Side-chain swaps in a nanobody designed against a Vulcanisaeta DUF5678 protein

The target, a DUF5678 domain-containing protein from Vulcanisaeta, was represented by this sequence: MDRLEDRVKEYVIRYMDPDKFGGKIFVIHDKDIMEFTDLSKARSAAFSMPGISIVIAVPKKDEVDEAFMKFMKLIKGS

The starting nanobody had this sequence: DVQLVESGGGLVQPGGSLRLSCAYSGSGFRLLIADWYRQAPGKERELVAGIRIGPPGRADSTNYADSVKGRFTISRDSAKNTVYLQMNSLKPEDTAVYYCNALFVGLFVYLNYWGQGTQVTVSS

The two are predicted to dock like this:
Amino acid sequence: MDRLEDRVKEYVIRYMDPDKFGGKIFVIHDKDIMEFTDLSKARSAAFSMPGISIVIAVPKKDEVDEAFMKFMKLIKGS
Amino acid sequence: DVQLVESGGGLVQPGGSLRLSCAYSGSGFRLLIADWYRQAPGKERELVAGIRIGPPGRADSTNYADSVKGRFTISRDSAKNTVYLQMNSLKPEDTAVYYCNALFVGLFVYLNYWGQGTQVTVSS
């Protein structure tokens, strides 16, 4: 459990907010953040950059389900 | 941490064999796709072989560049968290730096990770 997993948790807590960012996809590389609405384009951008890219897909407000709530509980509880 | 480490490169004579390894580690994420790319000096990086991890109960699928079909085999060992590229009947034109690219998936998060590369040299 170290730096990358902590970084992912930090970005999830900050950006995984369906009320604010529902339907958006964020690609994080180093400290740069890019915003998309098309997952295919987001993954292509992530693929084009060296090292590690983090891709966060925020569900729309009306798409929030039990799986999402469990995911957020695990992230915040850890 | 999620780590991705290539190994297995080296110098080999034409007709020889090498096995490349792409070892990964980390918790909370599952490997979904692993690809081997290669880049020779002055050339663009090209796809060599890929493996798509099937969900539980479904088989993995693989794909290969035409130039390596029948000579290279991609496989994985989930117990060792490693993807392999078995390279047989090596030719001088296979000389390149080989890179592993891995797509890891969590529930709402993906990680795309490029390895540092391992050199393969095929010469007399």
């Amino acid at each position: 459990m170290d730096r990358l997993e902590d970084r992912v948790k930090e970005y999830v807590i900050r950006y995984m907010d369906p009320d604010k960012f529902g339907g958006k996809i964020f690609v994080i590389h180093d400290k740069d953040i890019m915003e998309f609405t098309d997952l295919s384009k987001a993954r292509s951008a992530a693929f084009s950059m060296p090292g590690i890219s983090i891709v966060i897909a925020v569900p729309k407000k009306d798409e929030v389900d039990e799986a999402f709530m469990k995911f957020m509980k695990l992230i915040k509880g850890s | 941490d999620v780590q991705l480490v290539e190994s297995g490169g080296g110098l080999v004579q034409p007709g020889g064999s090498l096995r490349l390894s792409c070892a990964y580690s980390g918790s909370g994420f599952r490997l979904l796709i692993a690809d081997w790319y290669r880049q020779a000096p002055g050339k663009e990086r090209e796809l060599v072989a890929g493996i798509r991890i099937g969900p539980p109960g479904r088989a993995d699928s693989t794909n290969y560049a035409d130039s390596v079909k029948g000579r290279f085999t991609i496989s994985r060992d989930s117990a060792k968290n490693t993807v392999y590229l078995q390279m047989n009947s090596l030719k001088p034109e296979d000389t390149a730096v080989y890179y592993c690219n891995a797509l890891f998936v969590g529930l709402f998060v993906y990680l795309n990770y490029w390895g540092q590369g391992t050199q393969v040299t095929v010469s007399s």

Residues were numbered sequentially along each chain, not by an antibody scheme. At the site, the binder's CDR3 and adjoining Trp114 formed backbone hydrogen bonds with target Gly51, Ser53, Val55 and Ala57, along a strand. Surrounding target helices contributed Leu4, Val8, Phe47, Phe68 and Phe71. All structures and effects on binding were computed, and none was measured. Each design introduced swaps into the incumbent, the best binder so far, and was compared with it.

The first design combined Leu103→Tyr and Leu111→Trp in CDR3, and predicted binding was greatly reduced. Leu103 had only grazed target Arg43, while Leu111 had rested against target Ile54. The variant could not be placed reliably on the target, so its contacts offered no explanation.

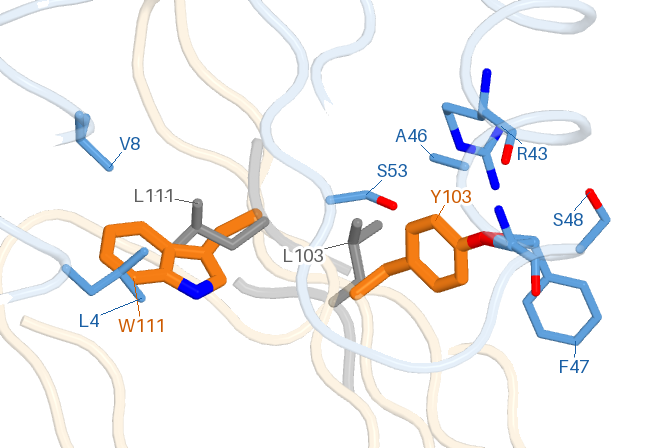
Leu103→Tyr and Leu111→Trp near target Arg43, Phe47 and Ser53, with old side chains gray, new ones orange and target residues blue. These views use one predicted model apiece and draw its polar contacts as dashes; the description keeps to bonds found in a majority of the models.

Leu111→Tyr, made alone, was predicted to be severely damaging. Again no dependable binding arrangement emerged. Together with the tryptophan variant, this suggested that the space beside target Ile54 suited an aliphatic side chain better than a bulky ring.

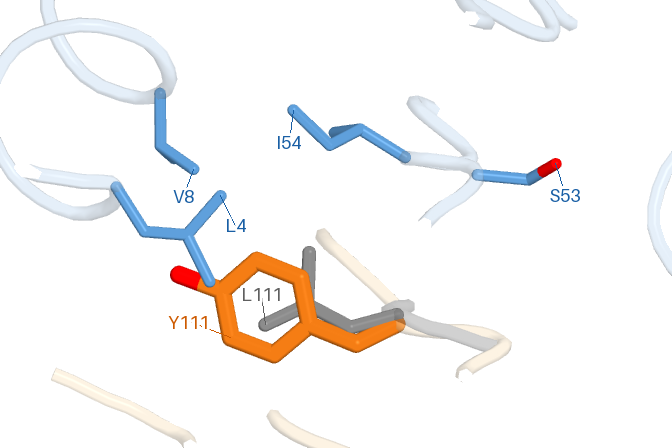
Leu111→Tyr beside target Leu4, Val8 and Ile54.

With Ile33→Gln in CDR1 and Phe108→Val in CDR3, the modelled interface deteriorated. Position 33 lost its marginal contact with target Arg43. Phe108 had lain among target Met16, Pro59, Phe68 and Phe71; valine kept Met16 and Phe71 and reached Val12, but gave up the others and the backbone bond to Ala57. Poorer filling of this hydrophobic pocket was a plausible cause, though not an isolated one.

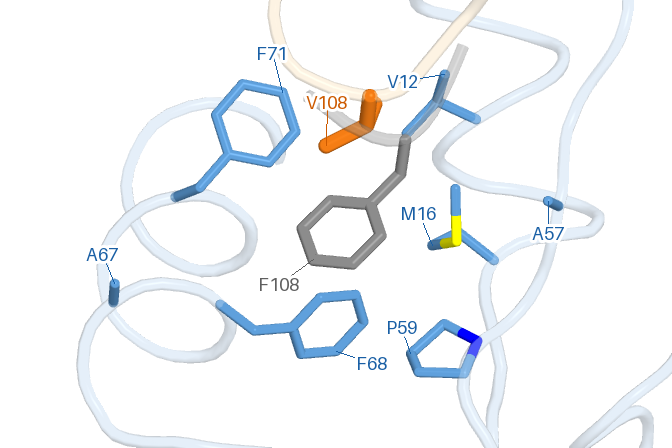
Phe108→Val among target Val12, Met16, Phe68 and Phe71.

The CDR1 swaps Ser27→Gly and Phe29→Met left predicted binding essentially unchanged. Glycine could not keep the serine's hydrogen bond to target Glu5, and methionine lost the phenylalanine's faint contact with target Val8. Neither interaction seemed essential, although new contacts elsewhere with target Leu4 and Pro50 may have compensated. The starting design remained the incumbent.

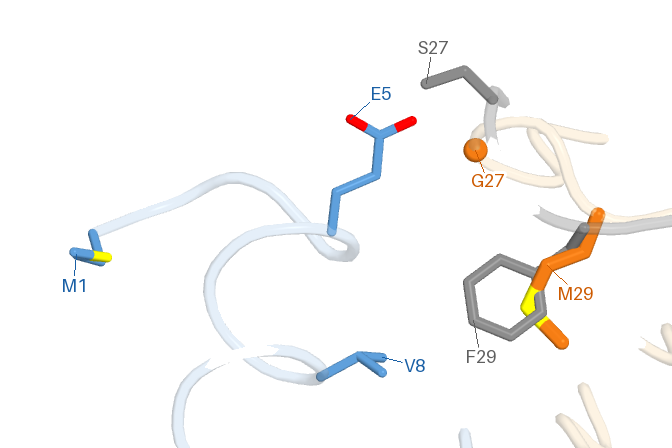
Ser27→Gly and Phe29→Met near target Glu5 and Val8.

A design carrying Phe29→Trp, Ile33→Ser and Leu111→Ile was predicted to bind better and became the incumbent. The larger ring of Trp29 settled against target Val8, Ile111 preserved the aliphatic contact with target Ile54, and Ser33 made no lasting contact. Better coverage of Val8 was the most visible gain, but credit could not be assigned to one swap.

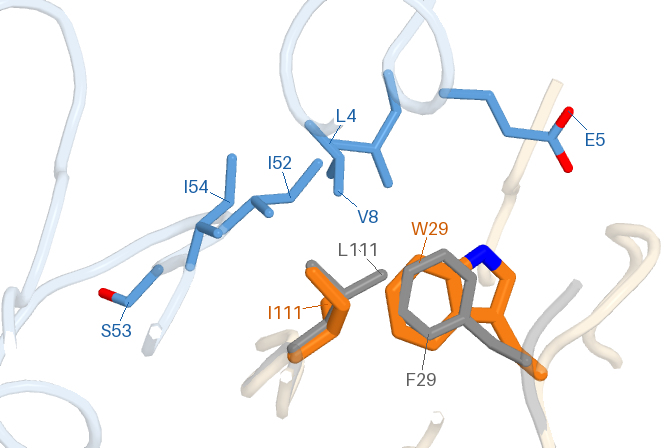
Phe29→Trp and Leu111→Ile near target Leu4, Val8 and Ile54.

Leu103→Tyr, Tyr110→Trp and Tyr113→Thr together were predicted to be strongly deleterious. Yet Tyr103 gained a hydrogen bond to the backbone of target Arg43, and Trp110 extended beyond target Leu39 to Arg43, Val55 and Ala57. Thr113 still touched target Ile52. The contacts did not explain the loss, and showed that touching more of the target need not improve a prediction.

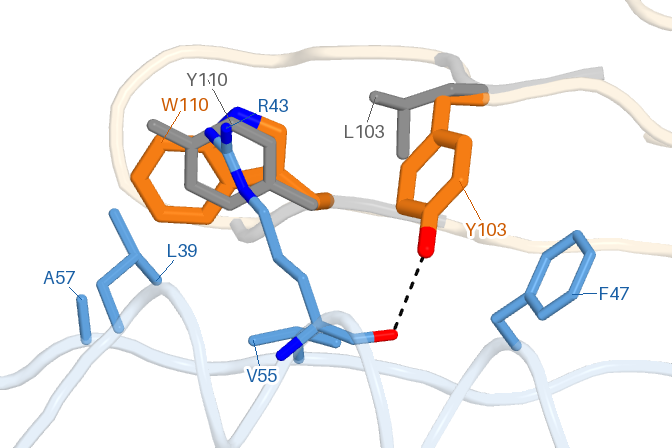
Leu103→Tyr and Tyr110→Trp around target Leu39, Arg43 and Val55.

The combination of Leu107→Val, Val109→Leu and Tyr110→Ala reduced predicted binding. Val107 no longer reached target Phe71, although Leu109 now did, while retaining target Val8. Ala110 kept its backbone bond to target Val55 but lost Leu39, and binder residues 111 and 112 lost contact with target Ile54 and Ala46. Removing the tyrosine ring may have loosened the fit along the strand.

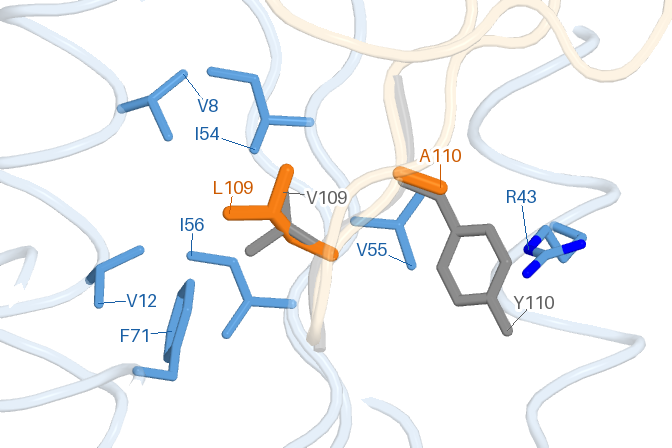
Val109→Leu and Tyr110→Ala near target Val8, Val55 and Phe71.

With Val105→Ile and Leu107→Gly, the modelled interface improved, and both swaps were carried forward. Position 105 had no stable target contact before or after, and glycine surrendered most of the leucine's contact with target Phe71. Binder Val109 gained target Ile56, while Phe108 lost its backbone bond to target Ala57. Glycine permits backbone angles that other residues disfavor, so it may have let the loop settle differently.

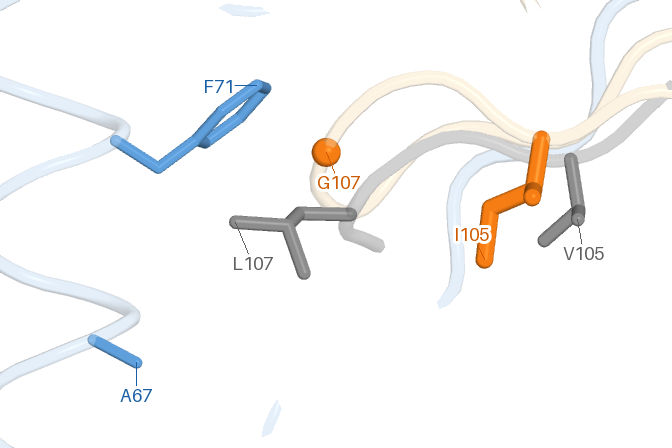
Val105→Ile and Leu107→Gly near target Ala67 and Phe71.

Asn101→Met and Tyr113→Met, both in CDR3, were predicted to be neutral and were not retained. The methionines lay against target Phe47 and Ile52, respectively, as their predecessors had. A flexible nonpolar chain apparently sufficed at each position without adding anything.

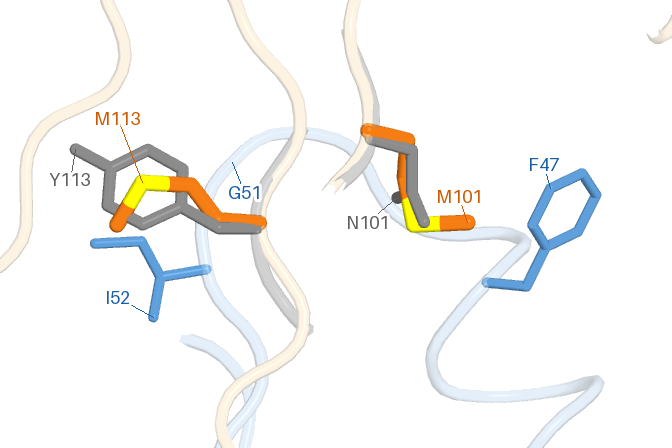
Asn101→Met and Tyr113→Met beside target Phe47 and Ile52.

The single swap Gly107→Phe was predicted to bind worse. Phenylalanine restored substantial contact with target Phe71, ordinarily an attractive pairing of rings. Its cost supported the inference that a small, flexible residue here mattered more than that contact.

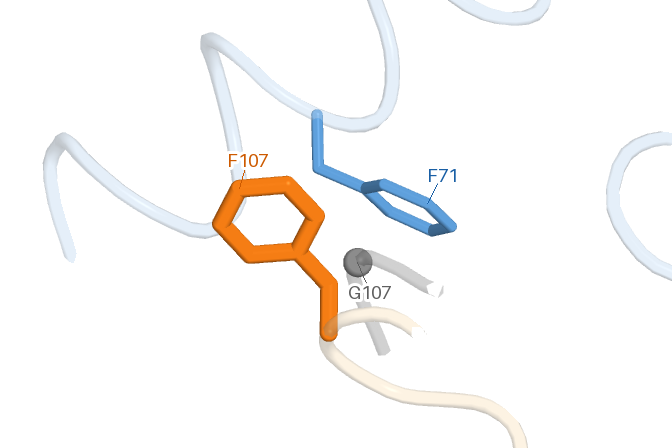
Gly107→Phe beside target Phe71.

When Gly107→Ile, Phe108→Leu and Tyr110→Val were combined, predicted binding fell sharply. The design lacked a trustworthy bound structure, so no new contacts could be assigned. It had removed the glycine, the ring against target Ala67, Phe68 and Phe71, and the ring beside target Val55, and any of these losses could have contributed.

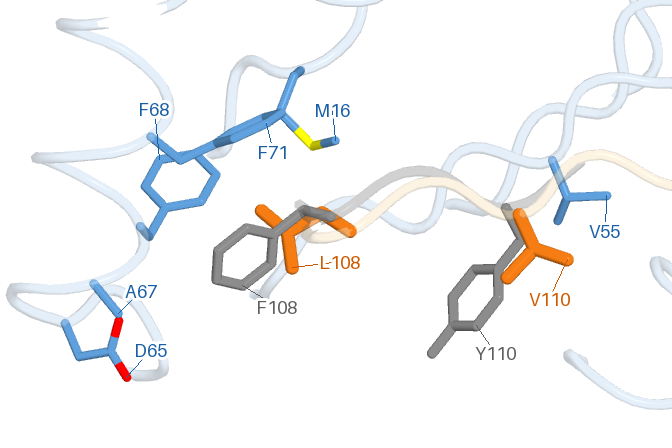
Phe108→Leu and Tyr110→Val near target Val55, Phe68 and Phe71.

Val109→Ile with Tyr113→Asn was predicted to be deleterious. Isoleucine added target Val12 and Phe71 to the valine's contacts with Val8 and Ile56, and Asn113 remained against target Ile52. Crowding at 109 or a polar amide facing a nonpolar residue might have been responsible, but the contacts alone did not account for the result.

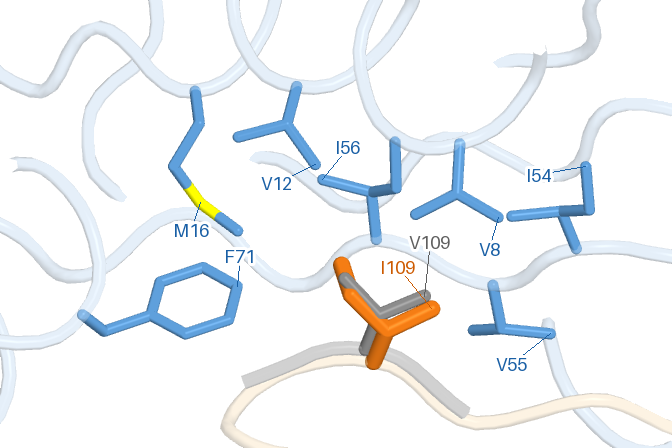
Val109→Ile among target Val8, Val12, Ile56 and Phe71.

Arg58→Tyr in CDR2 and Phe108→Tyr were predicted to be tolerated, with no clear gain, and the incumbent stood. Neither residue at 58 engaged the target consistently. Tyr108 preserved the contacts with target Ala67, Phe68 and Phe71 and added a hydrogen bond to the Phe68 backbone. The ring thus appeared to matter more than the hydroxyl.

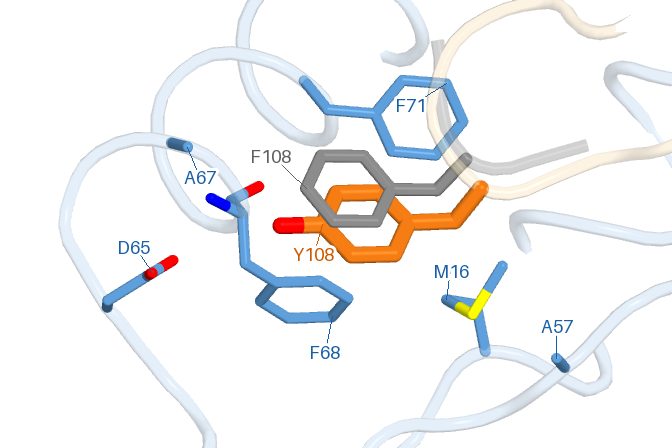
Phe108→Tyr against target Ala67, Phe68 and Phe71.

Gly106→Arg, alone in CDR3, was predicted to be beneficial and gave a new incumbent. Glycine had just brushed target Phe71; arginine also skimmed Leu74 and Ile75, but formed no salt bridge. Binder Phe108 regained target Met16 and the backbone bond to Ala57, and Tyr110 regained target Leu39, although Ile111 lost target Ile54. The benefit may therefore have come indirectly, from reseating the loop.

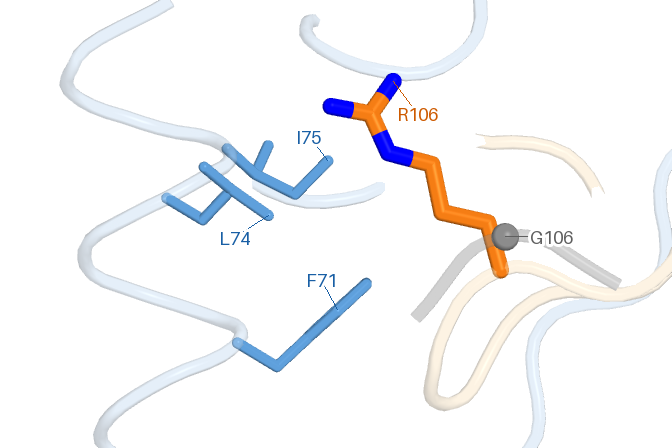
Gly106→Arg near target Phe71, Leu74 and Ile75.

Under Phe108→Thr and Tyr113→Arg, the modelled interface deteriorated markedly. Threonine gained a further hydrogen bond to the backbone of target Ala57 but abandoned Met16, Phe68 and Phe71. Arg113 kept contact with target Ile52 while bringing a charge beside it. The emptied hydrophobic pocket was a likely cause, consistent with the other non-aromatic residues tried at 108.

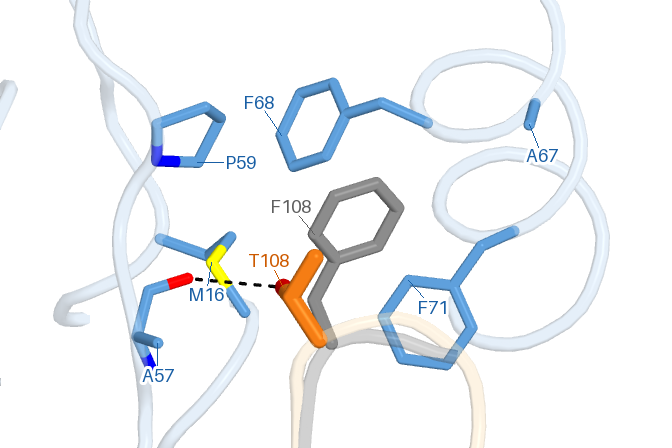
Phe108→Thr near target Met16, Ala57, Phe68 and Phe71.

Tyr110→Phe and Tyr113→Phe lowered predicted binding. Phe110 retained the backbone bond to target Val55 but lost the side-chain contacts with Leu39 and Val55, whereas Phe113 still met target Ile52. Although each swap removed only a hydroxyl, the pair apparently altered how the loop sat, and their effects could not be separated.

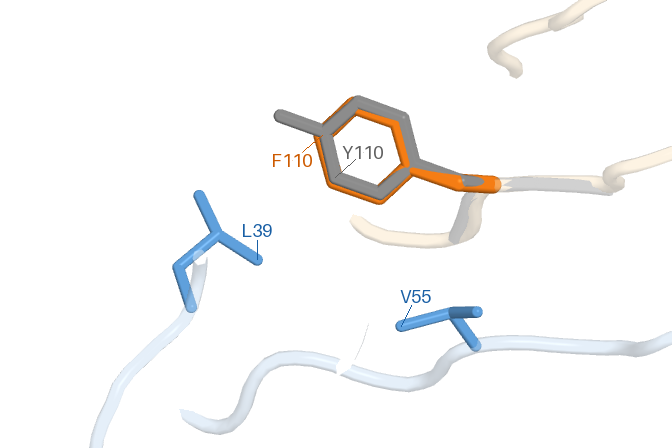
Tyr110→Phe beside target Leu39 and Val55.

The best design overall carried Phe29→Trp, Ile33→Ser, Val105→Ile, Gly106→Arg, Leu107→Gly and Leu111→Ile. It had a confidently modelled interface and was predicted to bind far better than the start. Its sequence was: DVQLVESGGGLVQPGGSLRLSCAYSGSGWRLLSADWYRQAPGKERELVAGIRIGPPGRADSTNYADSVKGRFTISRDSAKNTVYLQMNSLKPEDTAVYYCNALFIRGFVYINYWGQGTQVTVSS

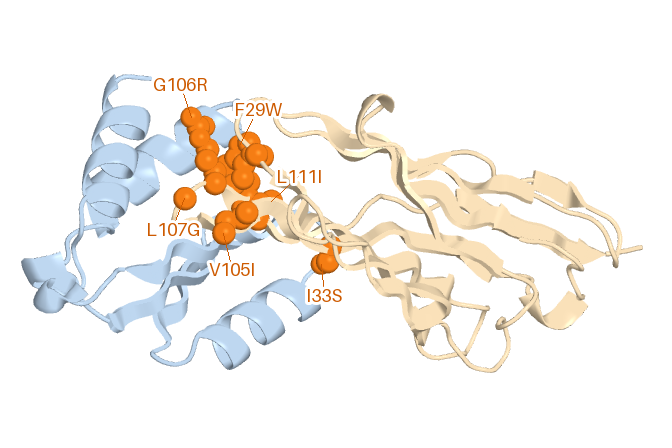
The final complex, with the target pale blue, the binder pale orange and side chains that differ from the start as orange spheres.

The predictions favored a binder that paired residues 108, 110, 112 and 114 with the target backbone at Ala57, Val55, Ser53 and Gly51, and covered the neighboring hydrophobic surface. Position 108 preferred phenylalanine or tyrosine against target Phe68 and Phe71. Tyrosine at 110, facing target Leu39 and Val55, was never bettered, though it was only replaced alongside other swaps. Modest aliphatic residues suited 109 and 111, near target Ile56 and Leu4, and tyrosine or methionine served at 113 against target Ile52. Binder Tyr37, Asn101 and Trp114 covered target Phe47, and Trp29 covered target Val8. Within the loop, arginine was favored at 106 and glycine at 107.

The predictions argued against large rings at 111 and phenylalanine at 107. Less decisively, because the swaps came in combination, they also disfavored non-aromatic residues at 108 and threonine, asparagine or arginine at 113. Added contacts or hydrogen bonds were not in themselves a reliable sign of better predicted binding.